Changes to an antibody Fv against a MarR-type protein

An arginine on a loop of the target lay among a phenylalanine, a tyrosine and a glutamate of the starting antibody, touching both VH and VL. The target was an HTH marR-type domain-containing protein from Micrococcales, and further arginines on the nearby helix, strand and loop gave the site a basic character.

Target sequence: MRLLDALVAASDALSVSEIAEAVGVDQPRASRLVQQSTQMGLVAREPDPDDARRTRVRLTPEGEKLISSFRGRRRDAVRSALESFTEAERADLARLLAKFAEAWPRD

Starting Fv: VH: QVQLQESGPGLVKPSQTLSLTCSFSGFSLSSSYDIVGWIRQPSGKGLEWLAHIYSDGDTDYNPSLKSRLTISKDTSKNQVSLKITSVTAADTAVYFCARLDDDSPFYFSWGQGTLVTVSS VL: DIQMTQSTSSLSASVGDRVTITCRASQSINNELNWYQQKPGKAVKLLIYWASYLESGVPSRFSGSGSGTDYTLTISSLQQEDFATYFCQQSFSLVWTFGQGTKLEIK

Folding the sequences together gives this model.
Amino acid sequence: MRLLDALVAASDALSVSEIAEAVGVDQPRASRLVQQSTQMGLVAREPDPDDARRTRVRLTPEGEKLISSFRGRRRDAVRSALESFTEAERADLARLLAKFAEAWPRD
Amino acid sequence: QVQLQESGPGLVKPSQTLSLTCSFSGFSLSSSYDIVGWIRQPSGKGLEWLAHIYSDGDTDYNPSLKSRLTISKDTSKNQVSLKITSVTAADTAVYFCARLDDDSPFYFSWGQGTLVTVSS
Amino acid sequence: DIQMTQSTSSLSASVGDRVTITCRASQSINNELNWYQQKPGKAVKLLIYWASYLESGVPSRFSGSGSGTDYTLTISSLQQEDFATYFCQQSFSLVWTFGQGTKLEIK
């Protein structure tokens, strides 16, 4: 799960440790991911309101725009791909994807 | 009480490798939060960041110097070492180690610094 | 790299004066600006973090302000122990950079 997805799901700023948990990496990796996303202008660091020595991370307007664009583009791509399928084929695909997802190992 | 202290050779000849040690107390690099960094200051000049080492052993280096720098730690001894290869007179400086954590982008505590002179 | 410029390298003042030290970044750093005090033979001391938050144990006569590219450190009533060199430092980018320092001297 990517950093931007985690911040969207939280609907608020997250600490570096909360990001590490949400993304599934250790804190040093989360810190470097935040650094990279800050350089791209996608997130911003801010002082934690409860302890200003600590850092929280928030989506910028540009980050929000990017993740919304990704989610819309993915939805449109799926819709376009399904246009060549019959209704019966779509039903079969949904059933098979559900079966696959149920069988997928979790880490 | 957090304390850091640098030690080094004082004098190094050009082209040799400079080795520095930071000995610290009041925290440990076995936790996932603490980071030790090295900063230097040439005489009458500003401060220059050199490297950070994380508790998991991961590292960041100043890109302008990366090919010559190696930072390492010995967690059991509460020590961090810095090596600079192929030194020149431009490496003459006071060398500081300092502490931060990955949640706080600033140096909480500094050592007193150790002077290293590179001279023929 | 983000260049940090302290336009004044040396400043003379008397005890009781109000002193302002400035720092300019070559690009916006979103308040990721810290101030340090350096005295000969002593460890460098953190004064201000996040542009305006005072470190524990630092006297209230010290304050920080600014945003974007322009930041200031103010000492409201200078004391004898405040004669030192002051550095700004940005942590916005991966490569942390410092200003050249402002030496505050007794008049």

All structures were computed, and every statement about binding came from a prediction rather than a measurement. Numbering ran sequentially along each chain, not by an antibody scheme. Each mutant was compared with its parent, the best design at that point.

The loop arginine was target Arg53. In the starting model, CDR-H3 ran along target Arg53 to Thr55, while CDR-H1 and CDR-H2 met the helix carrying target Gln27, Pro28 and Arg32. The VL loops gathered around target Arg45 and its strand.

Following VH Ser104Asn + VH Phe108Arg, the complex was predicted to be far less stable. VH Ser104 had hydrogen-bonded to the backbone of target Arg53, and VH Phe108 had grazed the same residue. The mutant could not be placed reliably, so its contacts were unknown. Repulsion between the new arginine and target Arg53 was a reasonable suspect, although neither change was tested alone.

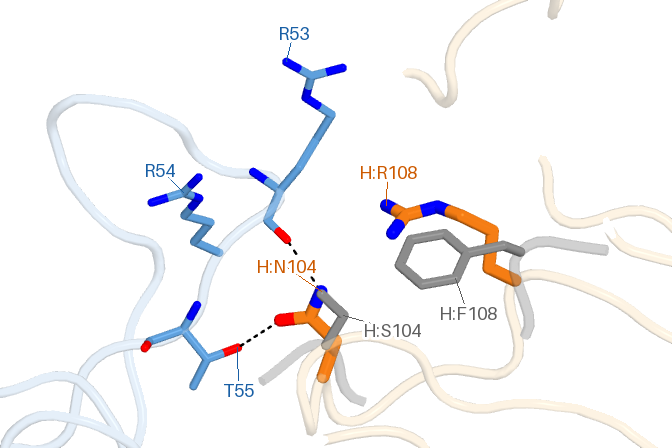
VH Ser104Asn + VH Phe108Arg near target Arg53, Arg54 and Thr55, with old side chains in gray, new ones in orange and target residues in blue. Dashes in these pictures mark polar contacts in a single prediction; the text follows the consensus of the predictions, so the two can differ.

Against the parent, VH Asp56Leu + VL Ser93Arg lost heavily on predicted binding. VH Asp56 had rested on target Pro28, close to the like charge of target Asp26, while VL Ser93 had only brushed target Gln35 and Gln39. No dependable pose emerged. Any relief from removing the acid was apparently outweighed, perhaps by bringing an arginine to a basic site.

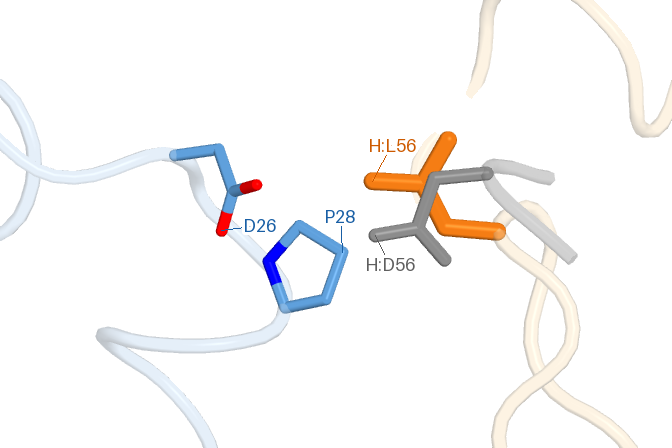
VH Asp56Leu beside target Asp26 and Pro28.

The VL Ser91Ala mutant showed essentially unchanged binding in the prediction, and the parent was kept. The backbone hydrogen bond from this position to target Arg45 faded to a marginal contact. Elsewhere, VH Asp56 gained a salt bridge with target Arg32 and VL Trp50 settled against target Thr55, which may have compensated.

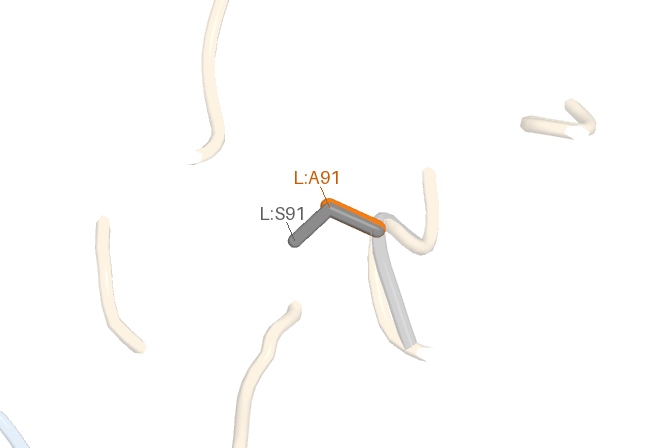
VL Ser91Ala, with no target residue near enough to be drawn.

With VH Tyr54Gln + VL Ser93Thr, the modelled interaction was strongly disfavoured. The ring of VH Tyr54 had lain against target Pro28, whereas VL Ser93 had hardly engaged the target. The mutant had no trustworthy placement. Aromatic rings stack well on proline, so losing that surface to a flexible, polar glutamine offered one explanation, though the threonine could not be cleared.

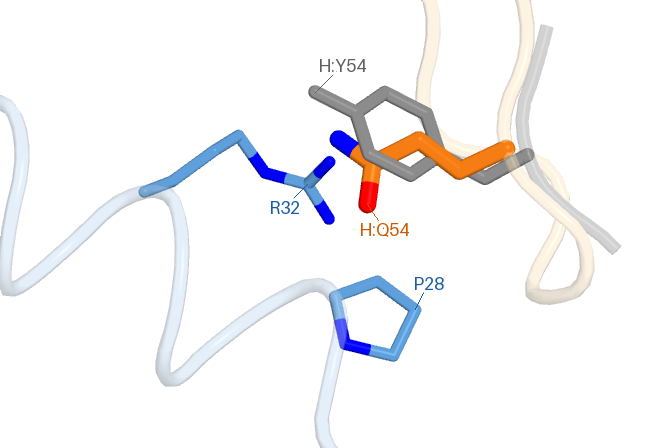
VH Tyr54Gln, laid onto the parent's pose, with target Pro28 and Arg32.

With VH Tyr33Ser + VH Tyr54Phe in place, the Fv was expected to bind better, and this mutant became the parent. The small serine gave up most of the packing that VH Tyr33 had made on target Gln27. VH Phe54 kept a ring, shed the hydroxyl and now leaned on target Arg32 instead of Pro28. An aromatic face suits arginine, and the smaller neighbour may have let the loops settle, but the two contributions could not be separated.

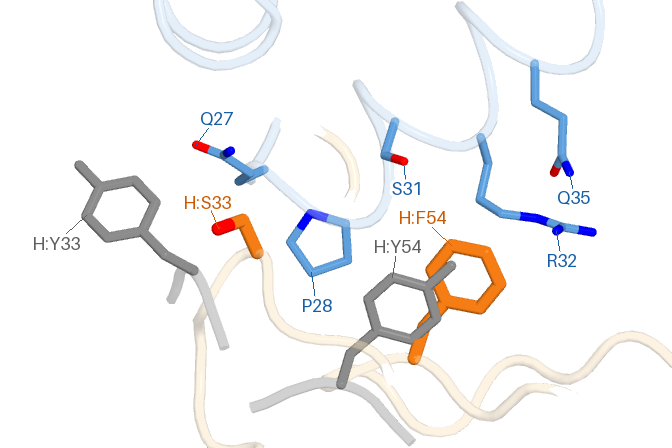
VH Tyr33Ser + VH Tyr54Phe with target Gln27, Pro28, Ser31, Arg32 and Gln35.

After VH Asp58Glu + VL Tyr49Val, the computed complex was much less stable. VH Asp58 had packed against target Arg32 and formed a salt bridge with it, and the framework residue VL Tyr49 had covered target Ala52 and Arg53. The new contacts were too uncertain to read. Glutamate preserved the charge with a longer reach, while valine was probably too short to replace the ring; either could have upset the fit.

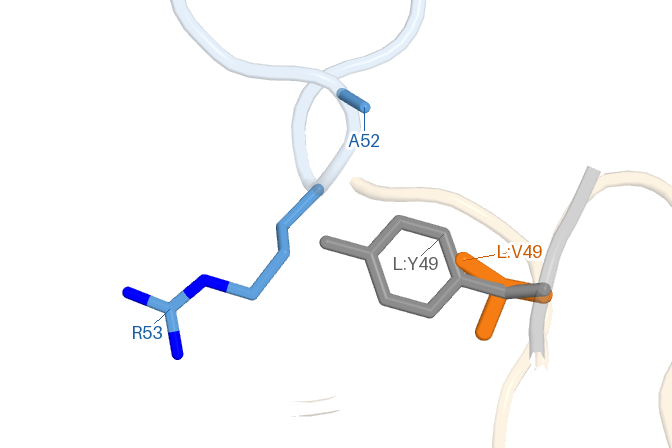
VL Tyr49Val beside target Ala52 and Arg53.

Compared with the parent, VH Phe108Tyr roughly tied on predicted binding and was not carried forward. Both rings only skimmed target Arg53, so the added hydroxyl seemed to find no useful partner. The backbone hydrogen bond from VL Ser91 to target Arg45 and the packing of VL Leu94 on target Gln35 dropped out at no evident cost.

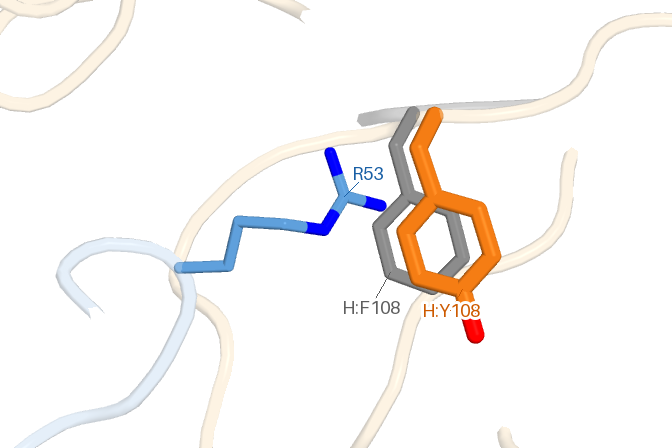
VH Phe108Tyr beside target Arg53.

The VH Asp102Thr mutant showed better predicted binding and became the new parent. Aspartate and threonine both hydrogen-bonded to target Gln27 and sat against target Ser31, so the contacts did not explain the gain. Both partners were neutral, and threonine may have supplied the same bond without the cost of partly burying a charge.

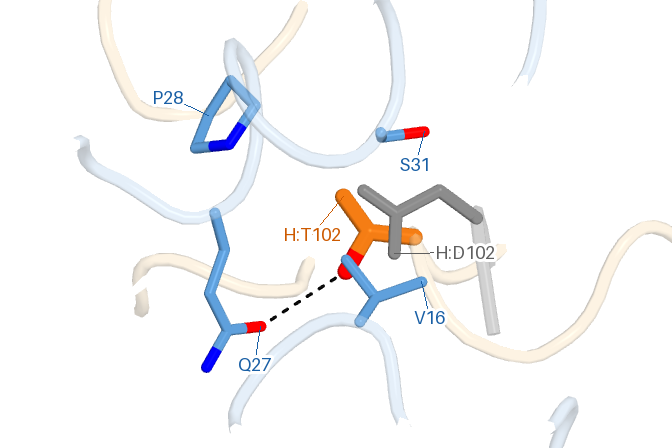
VH Asp102Thr among target Val16, Gln27, Pro28 and Ser31.

Under VH Ser104Glu, the predicted strength of the interaction was largely unaffected, and serine stayed. The hydrogen bond to the backbone of target Arg53 gave way to packing on that residue and salt bridges with target Arg53 and Arg54. However, VH Asp101 lost its bridge to target Arg54, VH Asp103 its packing on target Val16, and VL Trp50 its bond to the backbone of target Ala52. The glutamate appeared to trade interactions more than add them.

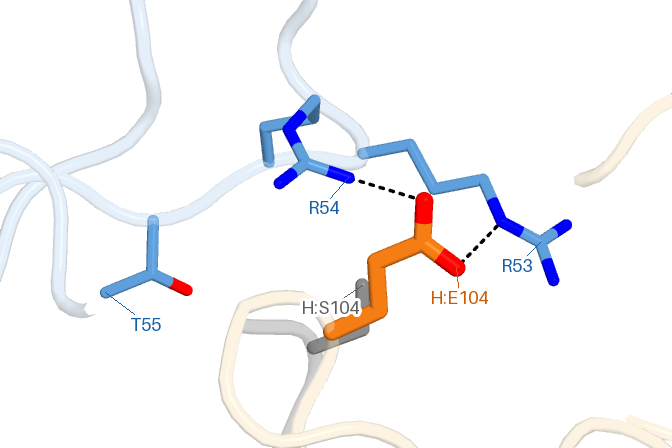
VH Ser104Glu with target Arg53, Arg54 and Thr55.

Carrying VH Asp56Glu + VL Tyr49Gln, the Fv was expected to bind far worse. VH Glu56 still touched target Pro28 and escaped target Asp26, but lacked the salt bridge that the parent's aspartate made with target Arg32. VL Gln49 scarcely reached target Ala52 and Arg53. New contacts elsewhere, including a bridge from VH Asp60 to target Arg32, came with further losses. This second setback without VL Tyr49 suggested that its ring mattered, though again it had not been changed alone.

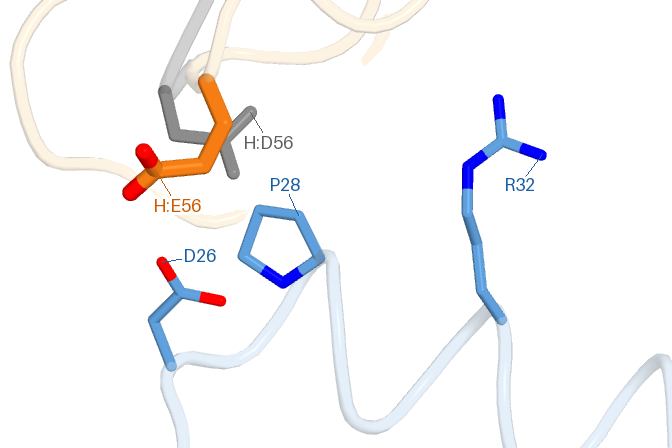
VH Asp56Glu with target Asp26, Pro28 and Arg32.

Following VH Asp58Thr + VH Phe108Pro, the modelled complex was about as stable as before, and neither change was kept. VH Thr58 hydrogen-bonded to target Arg32 in place of the earlier packing and salt bridge. Proline, like phenylalanine, made only glancing contact with target Arg53, and VH Asp101 lost its bridge to target Arg54. Unless the changes offset each other, neither the charge at VH 58 nor the ring at VH 108 was essential.

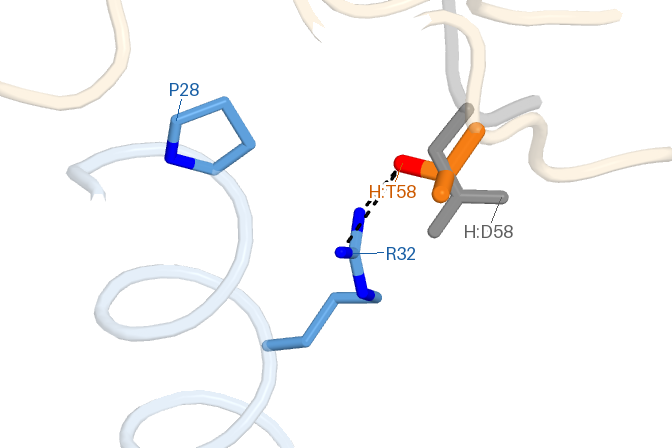
VH Asp58Thr beside target Pro28 and Arg32.

Against the parent, VH Asp103Val came out about level on computed binding and was set aside. Valine lost the hydrogen bond to the backbone of target Val16 but kept the packing there, along with the main-chain bonds to target Thr55. Nearby, VH Thr102 gained contacts with target Pro28 and Ser31, while salt bridges elsewhere shifted or dropped out. The position seemed to work largely through its backbone, which either residue could provide.

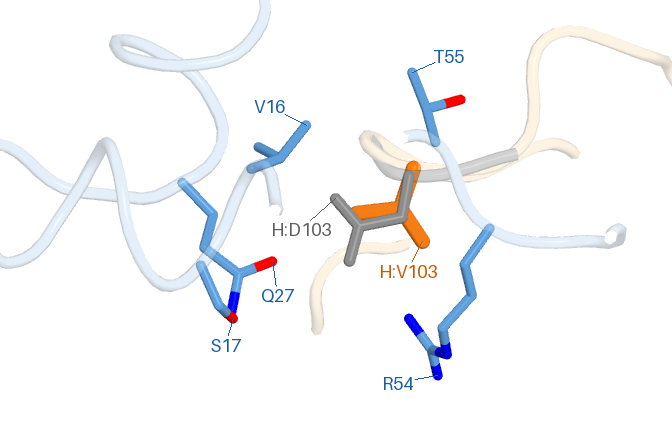
VH Asp103Val among target Val16, Ser17, Gln27, Arg54 and Thr55.

The VL Asn30Glu + VL Tyr49Lys mutant showed far poorer predicted binding. VL Asn30 had hydrogen-bonded to the backbone of target Arg45, and VL Tyr49 had lain over target Ala52 and Arg53. The model gave no reliable arrangement. Glutamate lacks the amide donor of asparagine, and lysine would have put a positive charge by target Arg53, so both changes were plausible liabilities.

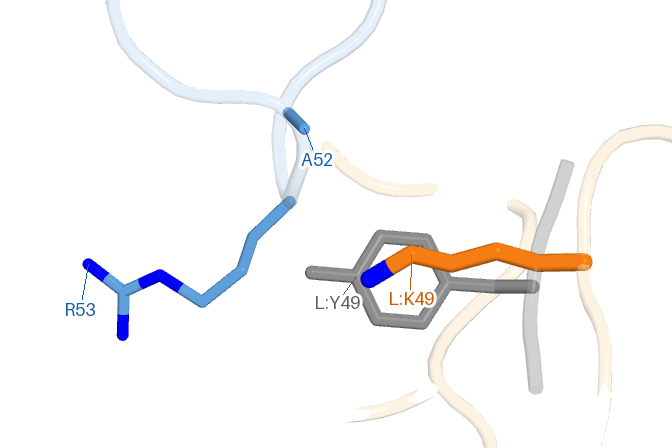
VL Tyr49Lys beside target Ala52 and Arg53.

With VH Ser104Val + VL Glu32Tyr, interaction with the target was predicted to be heavily disfavoured. Valine removed the hydroxyl that had bonded to the backbone of target Arg53, and tyrosine removed the acid that had paired with target Arg45. No credible pose remained to inspect. Since VH 104 had already tolerated glutamate, the lost salt bridge was a natural suspect, but a branched, nonpolar valine might also have fitted badly.

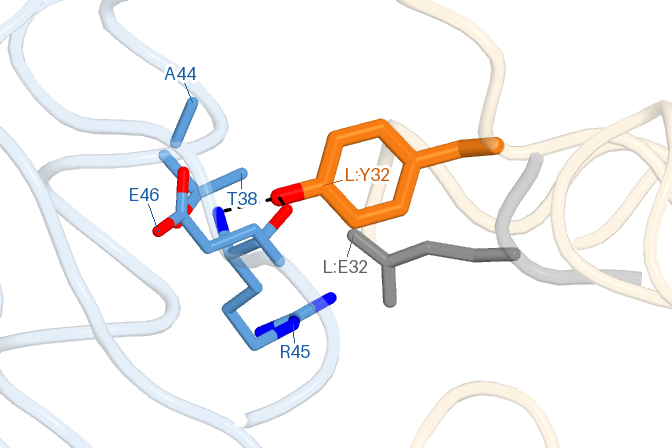
VL Glu32Tyr with target Thr38, Ala44, Arg45 and Glu46.

With VH Phe108Glu + VL Val95Pro in place, the Fv was expected to bind better, and both changes passed into the parent. VH Glu108 formed a salt bridge with target Arg53, which phenylalanine had merely grazed. Neither residue at VL 95 held a steady contact, although proline may have stiffened CDR-L3. Target Arg32 also exchanged its bridge to VH Asp56 for one to VH Asp60 and bonded to the backbone of VH Thr59. The new pair with target Arg53 was the simplest explanation, but no mutant isolated it.

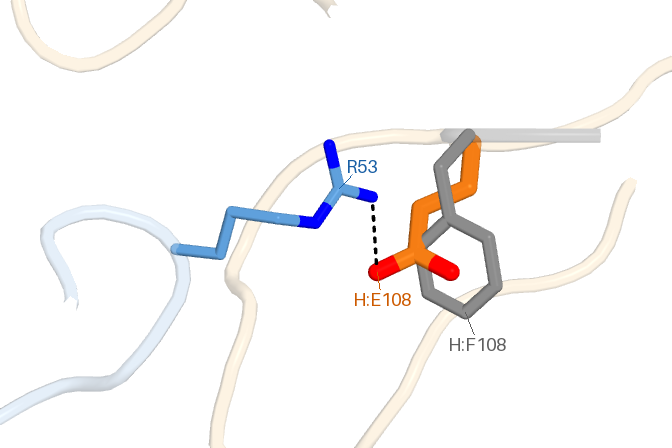
VH Phe108Glu beside target Arg53.

After VH Ser55Gly, the complex was computed to be far less stable. The serine had only brushed target Pro28, and glycine made no lasting contact. Its neighbours suffered more: VH Phe54 and VH Asp58 stopped packing on target Arg32, and VH Asp56 on target Asp26. Glycine frees the backbone, so the serine had probably helped to hold CDR-H2 in shape.

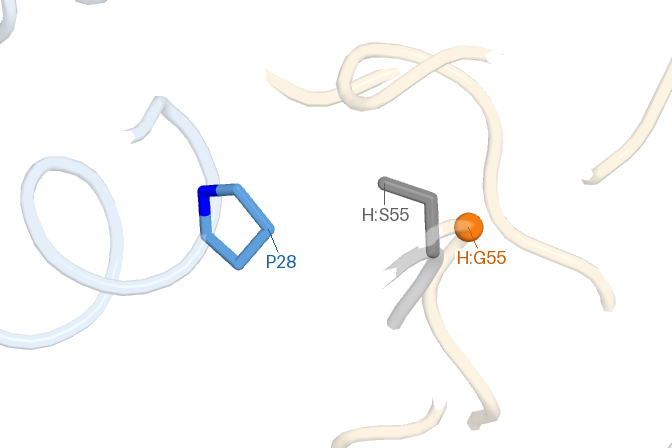
VH Ser55Gly beside target Pro28.

The best design carried VH Tyr33Ser + VH Tyr54Phe + VH Asp102Thr + VH Phe108Glu + VL Val95Pro. It was predicted to bind far better than the starting Fv, and its interface was modelled with confidence.

Final Fv: VH: QVQLQESGPGLVKPSQTLSLTCSFSGFSLSSSSDIVGWIRQPSGKGLEWLAHIFSDGDTDYNPSLKSRLTISKDTSKNQVSLKITSVTAADTAVYFCARLDTDSPFYESWGQGTLVTVSS VL: DIQMTQSTSSLSASVGDRVTITCRASQSINNELNWYQQKPGKAVKLLIYWASYLESGVPSRFSGSGSGTDYTLTISSLQQEDFATYFCQQSFSLPWTFGQGTKLEIK

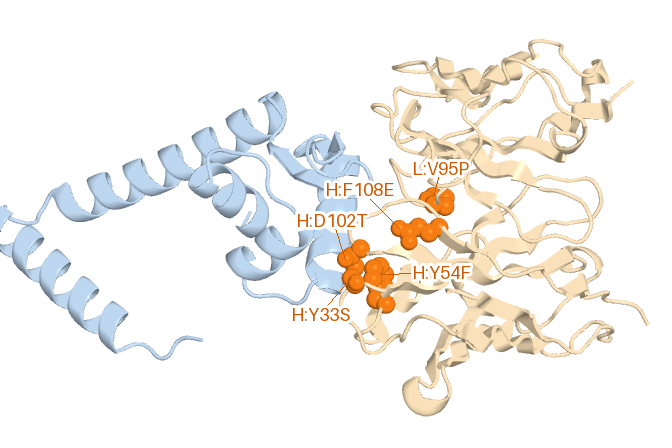
The whole final complex, with the target in pale blue, the Fv in pale orange and side chains that differ from the start as orange spheres.

Overall, the predictions favoured meeting the target's arginines with acids and aromatic rings. Target Arg53 was held by VH Glu108, VL Glu55, VH Phe106 and VL Tyr49; target Arg45 by VL Glu32 and VL Trp50; and target Arg32 by VH Phe54, VH Asp58 and VH Asp60. Opposite the neutral target Gln27 and Ser31, they preferred threonine to aspartate at VH 102. VH 103 accepted aspartate or valine, both keeping its backbone paired with target Thr55, and extra salt bridges from VH 104 brought no net gain.

The predictions argued most directly against glycine at VH 55. On the weaker evidence of paired changes, they also discouraged adding arginine or lysine near this basic site, removing the rings at VL 49 or VH 54, and giving up the acid at VL 32.